Antibody replacements at a helix-and-loop site on a serine/threonine protein phosphatase

The site on this serine/threonine protein phosphatase from the PVC group posed a problem of mixed chemistry. Its helices and loops placed acidic and basic side chains close together, among glutamines and tyrosines. An antibody Fv had to cover this surface while compensating its polar groups for the water they lost. All structures and binding outcomes here came from computed models of the complex, not from measurement.

Target sequence: MQEAKNTARSLVRLGYDGRVYKTFRGHLARERFEHEVRVLKYLEKQGCSFVPRVLEADPESLHLVTSNCGKRVDHLSEDKLRQIYAELEQYGVRHEDPYIRNVTYDARQGRFCLIDFEFATILDQPDLGPPPPEPDPADMGPRGW

Starting Fv: VH: QVQLQESGPGLVKPSETLSLTCTVSGFSLSRHGGHWVRQAPGKGLEWLGVITSRRDTFYNTPFTSRLTISVDTSKNQFSLKLSSVTAADTAVYYCARLSLPNGSHWGQGTLVTVSS VL: EIVLTQSPDFQSVTPKEKVTITCRASQSVYSALHWYQQKPDQSPKLLIKHASNLESGIPSRFSGSGSGTDFTLTINSLEAEDAATYYCQQSGGILGTFGQGTKLEIK

Predicted complex (target, then binder):
């Protein structure tokens, strides 16, 4: 099991079984867990193939197991970044954290993927989920919008 | 009820700019993107471009140098400007919401004729 | 640019027959392929979204299949009201291009 992310809000580990193990903790952890599961299941129902699939969800431990969407990318042009997040919008979801840190490349599909949906908006149900945190200027990066 | 309505001049002279406005109701352009599609008489549908809820624009390749799509969220409107028009730009122009979880919604279309 | 090529361009059909229309993409659009019906002087109407998902209110005689580059719209028992032009449309690269259309007429 390899640690992919360890923050005040979540622990993310990669299993040798090709699964991602995420534990939600800290502020609004239950709401963020429930919403990420809700958004991912919504996207699966809409036929979106470039996001994690929910494999297991335990609301008692706030533990989520998903499919692996590949490794995070280090570099991506602003045009490609905008394009990936705009593709998601066609499935009725806006990510709300549109930075390169949430972009992976899945070699098995041969395409870029998106992860980390705890603050995403389902456009037809915009009141669901926790309020997104205020943007961190260090996370904004160069982008055209 | 979701509704879209095109408005603008039906006649445009060659070399001038074609300008159309889509007025929307029943949804917010802060949450949904807007598309422009045209259809020349007797021809098929031609996708022109989109402005997303984040105000990113994506244009079909033949139009990248001539097309501008913009949004005014306070009026719940999005607009099309196509510069340097010729007779080949004569078409019915549709605005649409094509974010498909809830289907597609189209305006009635407006014919724009390019003629001197 | 992703090019969508429909086949056939035109078909004259008899009521109650099964009709198949194909759409081939020049590169993979995954499952982001949609089917529209357009009757004269009307706006296009969505039939099938994301390759195979039947839109609400569309008769069950319509179905869609395929993924990647090869897609099919099927009308299982054609009715006279199905005389129209049919378009495939992709959203797999954010460019929302359409196929050239397939016109169905009733014999």
């Amino acid at each position: 099991m390899q640690e992919a992310k360890n923050t005040a809000r979540s622990l993310v580990r990669l299993g040798y079984d090709g699964r991602v193990y995420k534990t939600f903790r800290g502020h609004l952890a239950r709401e963020r867990f429930e919403h990420e599961v809700r958004v991912l299941k919504y996207l699966e129902k809409q036929g979106c193939s470039f996001v994690p699939r929910v494999l297991e969800a335990d609301p008692e431990s706030l533990h989520l197991v998903t499919s692996n969407c590949g490794k995070r990318v280090d570099h991506l042009s602003e045009d490609k970044l905008r394009q990936i997040y705009a593709e998601l919008e066609q499935y009725g979801v806006r990510h709300e954290d549109p930075y390169i840190r949430n972009v992976t490349y899945d070699a098995r599909q041969g395409r870029f993927c998106l992860i980390d949906f705890e603050f995403a908006t389902i456009l037809d149900q915009p009141d669901l989920g926790p309020p997104p945190p205020e943007p961190d200027p260090a996370d904004m990066g160069p982008r055209g919008w | 009820q979701v509704q879209l309505q095109e408005s603008g001049p039906g006649l445009v002279k060659p070399s001038e700019t074609l300008s159309l406005t889509c007025t929307v109701s029943g949804f917010s352009l802060s949450r949904h993107g807007g598309h422009w599609v045209r259809q020349a008489p007797g021809k098929g549908l031609e996708w022109l471009g989109v402005i997303t809820s984040r105000r990113d624009t994506f244009y079909n390749t033949p139009f990248t140098s001539r097309l501008t799509i913009s949004v005014d969220t306070s009026k719940n409107q999005f607009s099309l400007k196509l510069s340097s028009v010729t007779a080949a730009d004569t078409a019915v122009y549709y605005c649409a919401r094509l974010s498909l979880p809830n289907g597609s919604h189209w305006g009635q279309g407006t014919l724009v004729t390019v003629s001197s | 640019e992703i090019v969508l090529t429909q086949s056939p361009d035109f078909q004259s059909v008899t009521p109650k027959e099964k009709v198949t229309i194909t759409c081939r993409a020049s590169q993979s659009v995954y499952s982001a392929l949609h089917w529209y019906q357009q009757k004269p002087d009307q706006s296009p109407k969505l039939l099938i979204k994301h390759a195979s998902n039947l839109e609400s209110g569309i008769p069950s005689r319509f179905s869609g299949s395929g993924s990647g580059t090869d897609f099919t719209l099927t009308i299982n028992s054609l009715e006279a009201e199905d005389a129209a032009t049919y378009y495939c449309q992709q959203s797999g690269g954010i460019l929302g291009t359409f196929g050239q259309g397939t016109k169905l007429e009733i014999k």

Antibody residues are marked HC for the heavy chain or LC for the light chain, and unmarked residues belong to the target. Numbering is sequential along each chain and follows no antibody scheme. Each variant was built on the running best, initially the starting Fv, and compared with it.

The predicted effect of HC H32K + HC R54L on binding was a large reduction. HC His32 in CDR-H1 had grazed Glu89, Leu123 and Asp124. HC Arg54 in CDR-H2 had rested against Arg94 and Trp145, despite the nearby positive charges of Arg94 and Arg143. The variant could not be placed reliably on the target, so neither replacement could be singled out, and both were dropped.

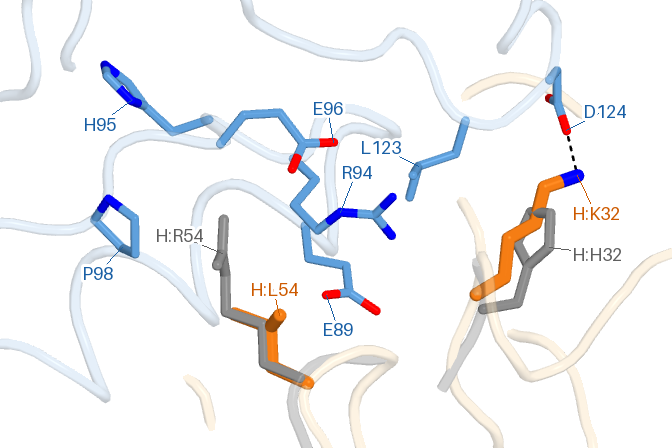
HC H32K + HC R54L near Glu89, Arg94 and Asp124, with old side chains in gray, new ones in orange and target residues in blue. Only one of the repeated predictions is pictured each time, with dashes for its possible hydrogen bonds; the text goes by what most predictions agree on, which may be fewer bonds.

What HC F58E did to modelled binding was weaken it greatly. The ring of HC Phe58 in CDR-H2 had lain across Arg82, Gln83 and Ala86 on a target helix. With glutamate there was no dependable model of the complex. A charged side chain was probably a poor substitute for that broad nonpolar face, and phenylalanine stayed.

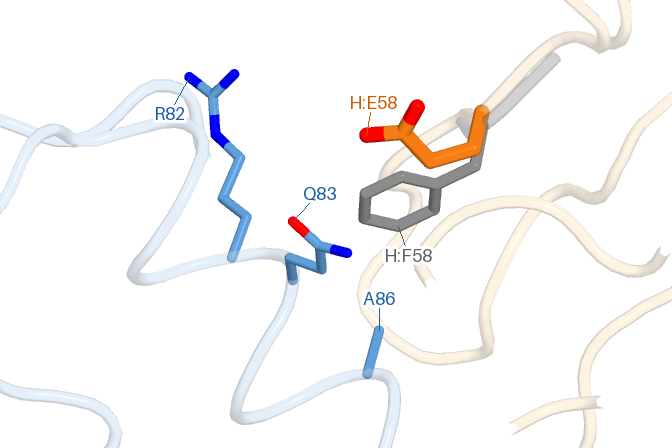
HC F58E, laid onto the earlier design's pose, beside Arg82, Gln83 and Ala86.

Due to HC G33L, the predicted interaction was greatly reinforced. Glycine at this CDR-H1 position had hardly reached Glu89, whereas leucine pressed against Glu89 and Gln90. Elsewhere, HC Arg31 gained contact with Leu123, and the backbone of LC Ser91 formed a hydrogen bond to Gln90. Glutamate and glutamine have nonpolar stems beneath their polar tips, and leucine plausibly filled a gap beside them. This variant became the running best.

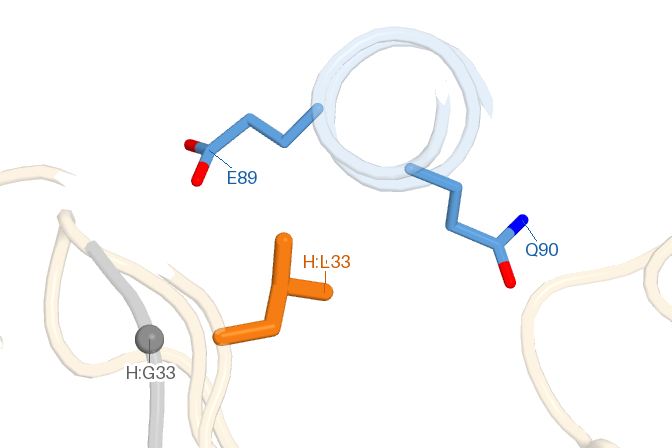
HC G33L beside Glu89 and Gln90.

Judged against the new running best, HC F58E + LC G93N brought a large reduction in predicted binding and was set aside. HC Glu58 formed a salt bridge with Arg82 and a hydrogen bond to Gln83, but the ring's contact with Ala86 disappeared, as did the salt bridge from HC Asp56 to Arg82. LC Asn93 in CDR-L3 only skimmed Glu87 and Gln90, as glycine had. Given its earlier result alone, HC F58E was the likelier cause, apparently trading one salt bridge for another at the cost of aromatic packing.

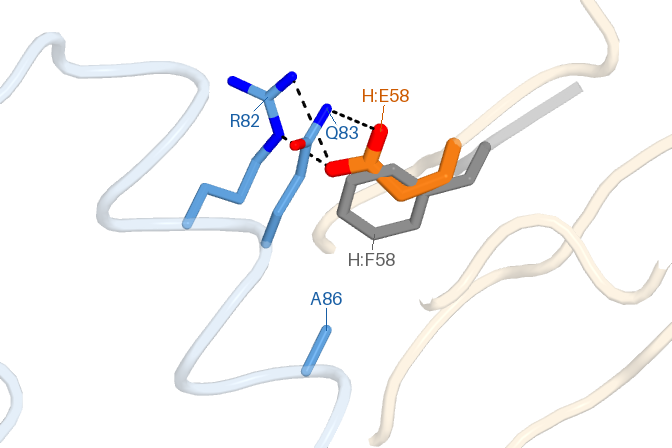
HC F58E beside Arg82, Gln83 and Ala86.

HC S53T strengthened computed binding. Serine at this CDR-H2 position had hydrogen-bonded to Glu89 through its backbone, and to Glu89 and Arg94 through its side chain. Threonine preserved these bonds and also packed against Glu89, although HC Leu33 lost its contact with Gln90. The extra methyl group probably tightened the fit without displacing the hydroxyl. The replacement was carried forward.

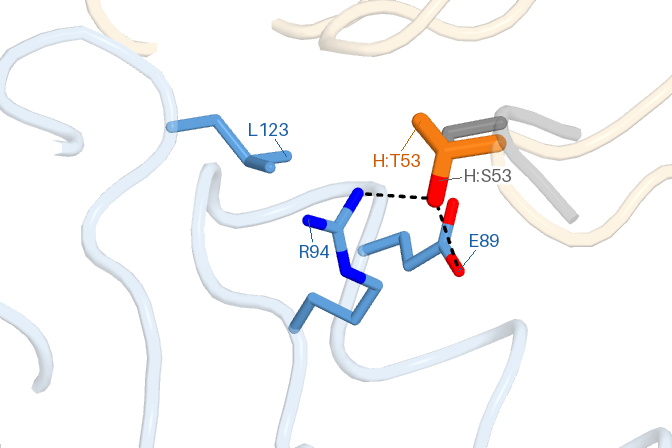
HC S53T among Glu89, Arg94 and Leu123.

Due to HC S30I + HC L33P, the modelled interaction was undermined. HC Ile30 in CDR-H1 kept the backbone hydrogen bond that serine had made to Arg94, but HC Pro33 scarcely met Glu89, where leucine had fitted closely. LC Ile94 also shifted its packing from Gln90 to Glu87. Losing leucine's reach was a plausible cause, though the replacements were not tested separately. Neither was kept.

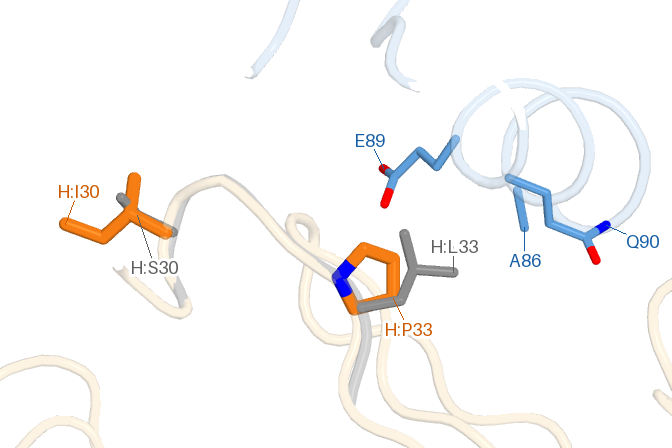
HC S30I + HC L33P with Ala86, Glu89 and Gln90.

The effect of HC L100V on predicted binding was neutral. Leucine at this CDR-H3 position had only brushed Gln90. Valine sat against Gln90 and Tyr91, and its backbone hydrogen-bonded to the backbone of Gln90. The contacts did not explain why this closer approach brought no benefit, and the running best was unchanged.

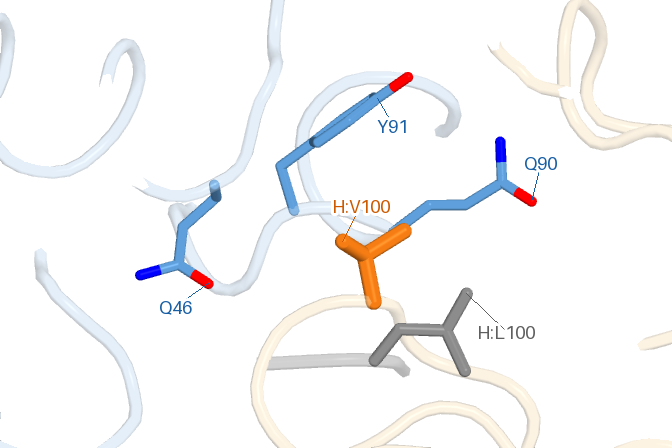
HC L100V near Gln46, Gln90 and Tyr91.

HC R54V left computed binding about as it was and was not adopted. HC Arg54 had lain along Arg94 and Pro98, while valine made only glancing contact with Glu89 and Arg94. Relief from the repulsion between neighbouring arginines may have offset the lost packing.

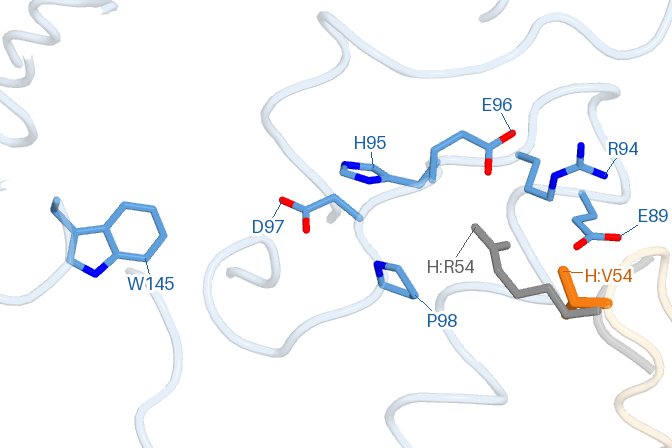
HC R54V near Glu89, Arg94 and Pro98.

With HC P101K, the predicted interaction was undermined. Proline in CDR-H3 had nestled against Gln46 and Tyr91. Lysine contacted Tyr42 and Gln46 and formed a salt bridge with Asp124, but it gave up Tyr91, and LC His50 lost a hydrogen bond to the backbone of Gln46. The compact, rigid ring probably suited this spot better than a flexible charged chain, and proline was retained.

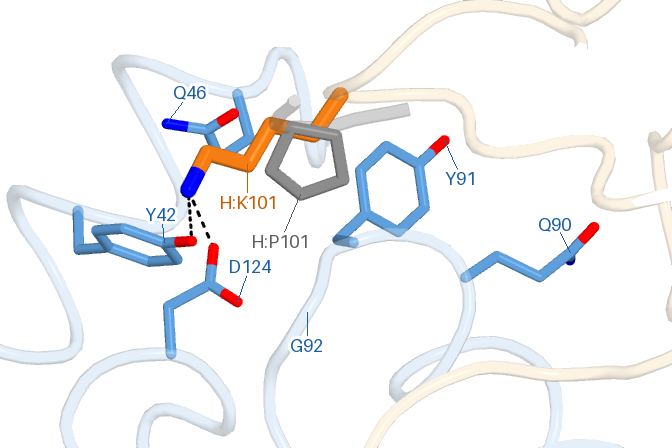
HC P101K among Tyr42, Gln46, Tyr91 and Asp124.

The computed effect of HC L33K was a large reduction in binding. Leucine had packed against Glu89, and although lysine might have paired with that acid, no trustworthy bound arrangement emerged. One possible reason was the cost of stripping water from a charge in a space suited to hydrocarbon. Leucine remained.

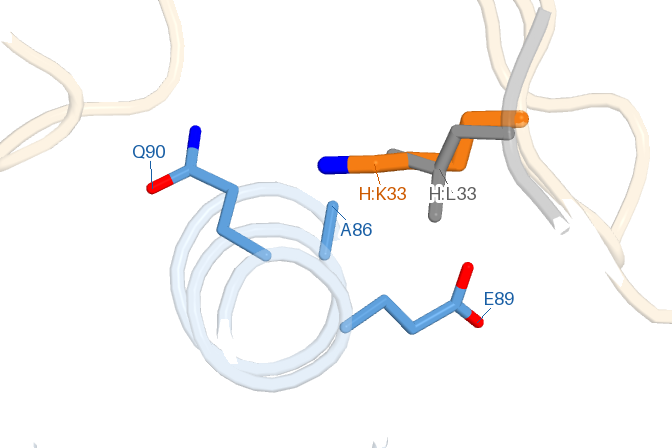
HC L33K with Ala86, Glu89 and Gln90.

What HC R54F + LC S31N did to predicted binding was weaken it. HC Phe54 kept arginine's contact with Arg94 and exchanged Pro98 for Glu89, Arg143 and Trp145. LC Asn31 in CDR-L1 hydrogen-bonded to the backbone of Gly47, where serine had had no lasting partner. However, the backbone hydrogen bond from HC Ser30 to Arg94 was lost. That may have outweighed the gains, but neither replacement could be blamed individually, and both were discarded.

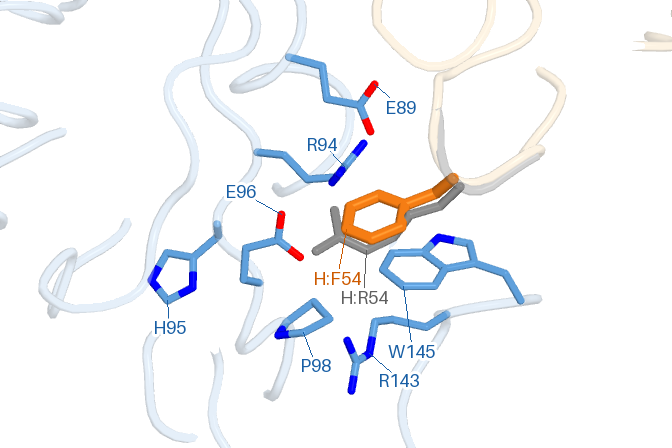
HC R54F among Glu89, Arg94, Arg143 and Trp145.

After LC G93H, the modelled interaction was essentially undisturbed. Like glycine, histidine stayed at the fringe of Glu87 and Gln90. Its neighbour LC Ile94 gained packing and a backbone hydrogen bond with Glu87, to no evident advantage. The side chain at LC position 93 seemed to contribute little directly, and histidine was not kept.

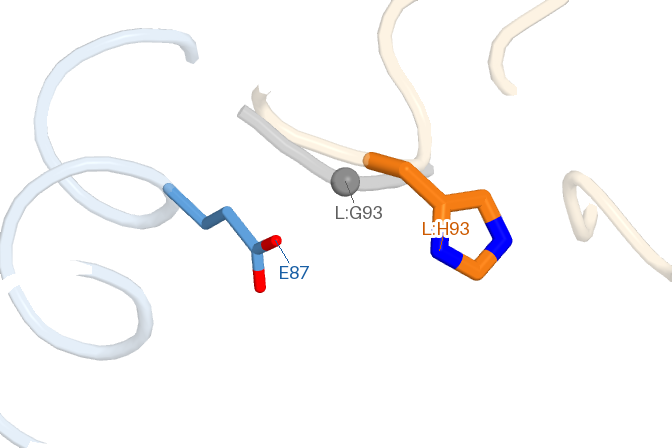
LC G93H beside Glu87.

The effect of HC L100I + LC G93T on predicted binding, judged against the running best, was an improvement. Where leucine had just reached Gln90, HC Ile100 made a backbone-to-backbone hydrogen bond with it and leaned on Tyr91. LC Thr93 remained as marginal to Glu87 and Gln90 as glycine had been. HC Pro101 added contacts with Tyr42 and Gly92, while LC His50 met Gly47 and lost its hydrogen bond to the Gln46 backbone. A better-seated CDR-H3 was a reasonable interpretation, but valine had made the same backbone bond without benefit, and neither replacement was tested alone. Both were carried forward.

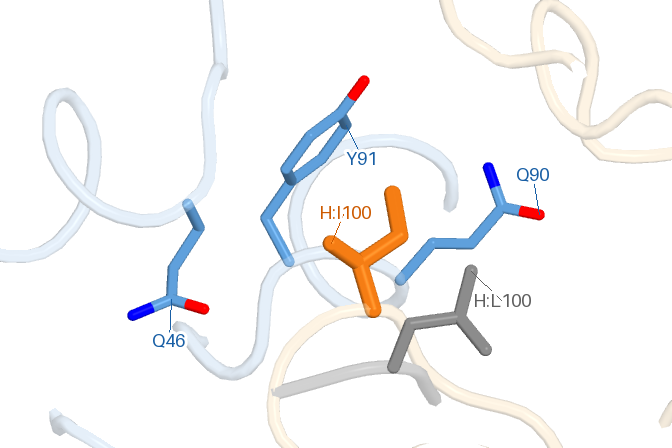
HC L100I near Gln46, Gln90 and Tyr91.

HC D56S left expected binding much the same. Aspartate in CDR-H2 had lain against Arg82 and formed a salt bridge with it, whereas serine merely grazed Arg82, Gly144 and Trp145. The backbone of HC Thr57 picked up a hydrogen bond to Arg82, and HC Thr53 reached Leu123, which may have compensated. The running best kept its aspartate.

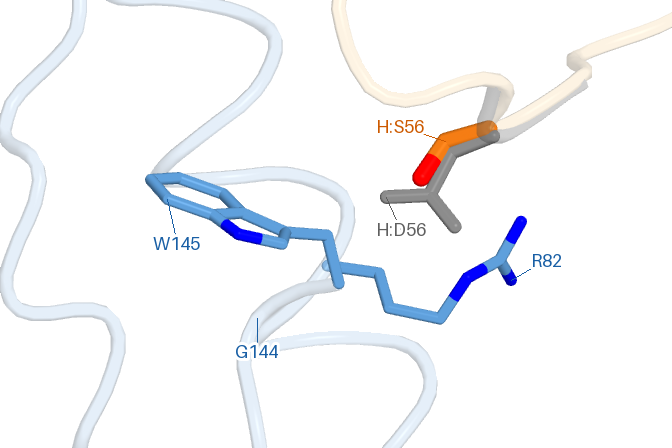
HC D56S near Arg82, Gly144 and Trp145.

With LC G92K, the computed interaction was largely undisturbed. Neither glycine nor lysine at this CDR-L3 position made more than faint contact with Glu87 and Arg111, suggesting that the added charge stayed mostly in water. HC Ile100 gained packing against Gln90, and LC Tyr30 a hydrogen bond to the backbone of Gln109, without a net advantage. Lysine was not adopted.

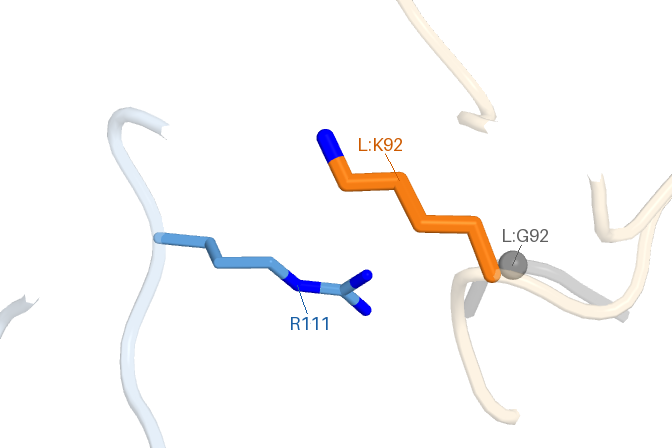
LC G92K beside Arg111.

The predicted effect of HC T53W on binding was a large reduction. Tryptophan still hydrogen-bonded to Glu89 and lay against Arg94 and Trp145, but it lost threonine's backbone bond and packing with Glu89, along with the hydrogen bond to Arg94. Despite some new contacts elsewhere, HC Leu33 no longer packed against Glu89, HC Arg54 against Arg94, or HC Phe58 against Arg82. The bulky indole probably pushed its neighbours out of place, and threonine stayed.

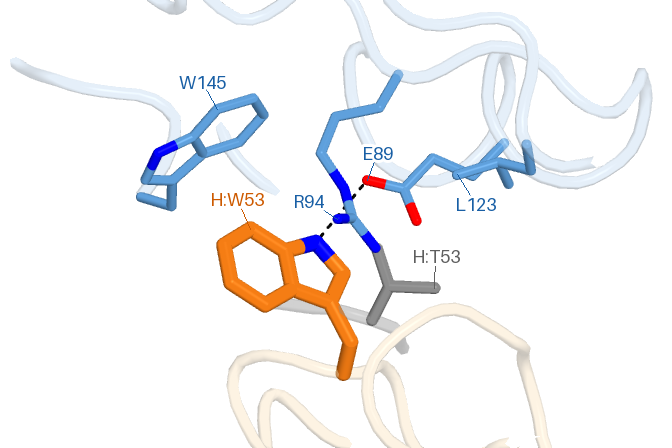
HC T53W among Glu89, Arg94, Leu123 and Trp145.

HC L33K + HC F58E greatly weakened modelled binding and was rejected. The pair put charges in place of the leucine beside Glu89 and the phenylalanine over Arg82, Gln83 and Ala86. No reliable complex was obtained from which to read new contacts, but the result agreed with that of each replacement alone.

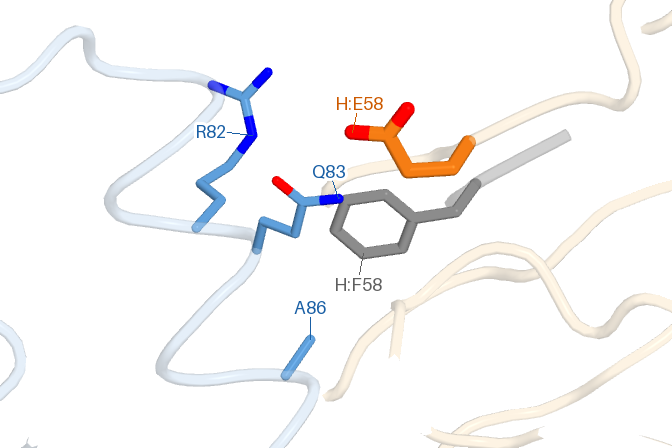
HC F58E with Arg82, Gln83 and Ala86.

The best design overall carried HC G33L + HC S53T + HC L100I + LC G93T. It was predicted to bind far better than the starting Fv, and its interface was modelled with confidence.

Final Fv: VH: QVQLQESGPGLVKPSETLSLTCTVSGFSLSRHLGHWVRQAPGKGLEWLGVITTRRDTFYNTPFTSRLTISVDTSKNQFSLKLSSVTAADTAVYYCARLSIPNGSHWGQGTLVTVSS VL: EIVLTQSPDFQSVTPKEKVTITCRASQSVYSALHWYQQKPDQSPKLLIKHASNLESGIPSRFSGSGSGTDFTLTINSLEAEDAATYYCQQSGTILGTFGQGTKLEIK

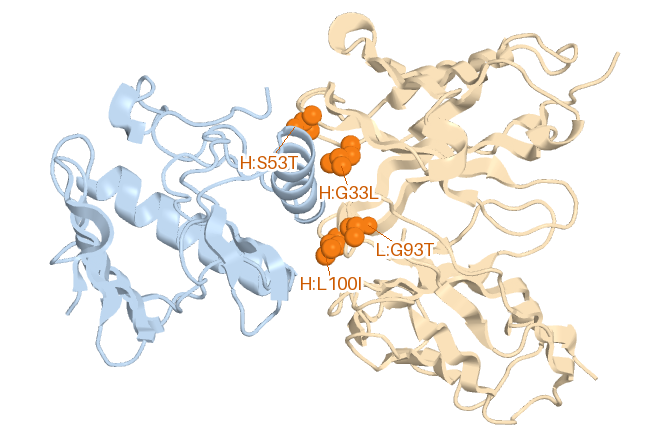
The whole final complex, with the target in pale blue, the antibody in pale orange and the side chains that differ from the start as orange spheres.

The predictions favored a binder that fitted closely along the target from Arg82 to Arg94. They preferred nonpolar leucine at HC position 33 against Glu89, a small hydroxyl-bearing residue at HC position 53, best of all threonine, linking Glu89 and Arg94, and aromatic phenylalanine at HC position 58 over Arg82, Gln83 and Ala86. Around Tyr91 they favored rigid HC Pro101 and branched HC Ile100, the latter supported only together with LC Thr93. Hydrogen bonds from HC Ser30, HC Asn102, LC His50, LC Ser91 and LC Ile94 extended the interface. HC positions 54 and 56 and LC positions 92 and 93 each tolerated a single replacement without gain.

The predictions disfavored lysine at HC positions 33 and 101, glutamate at HC position 58 and a bulky ring at HC position 53. Although the surface was rich in charge, well-fitted nonpolar side chains were expected to bind it better than the charged ones tried in their place, even when those found a salt bridge.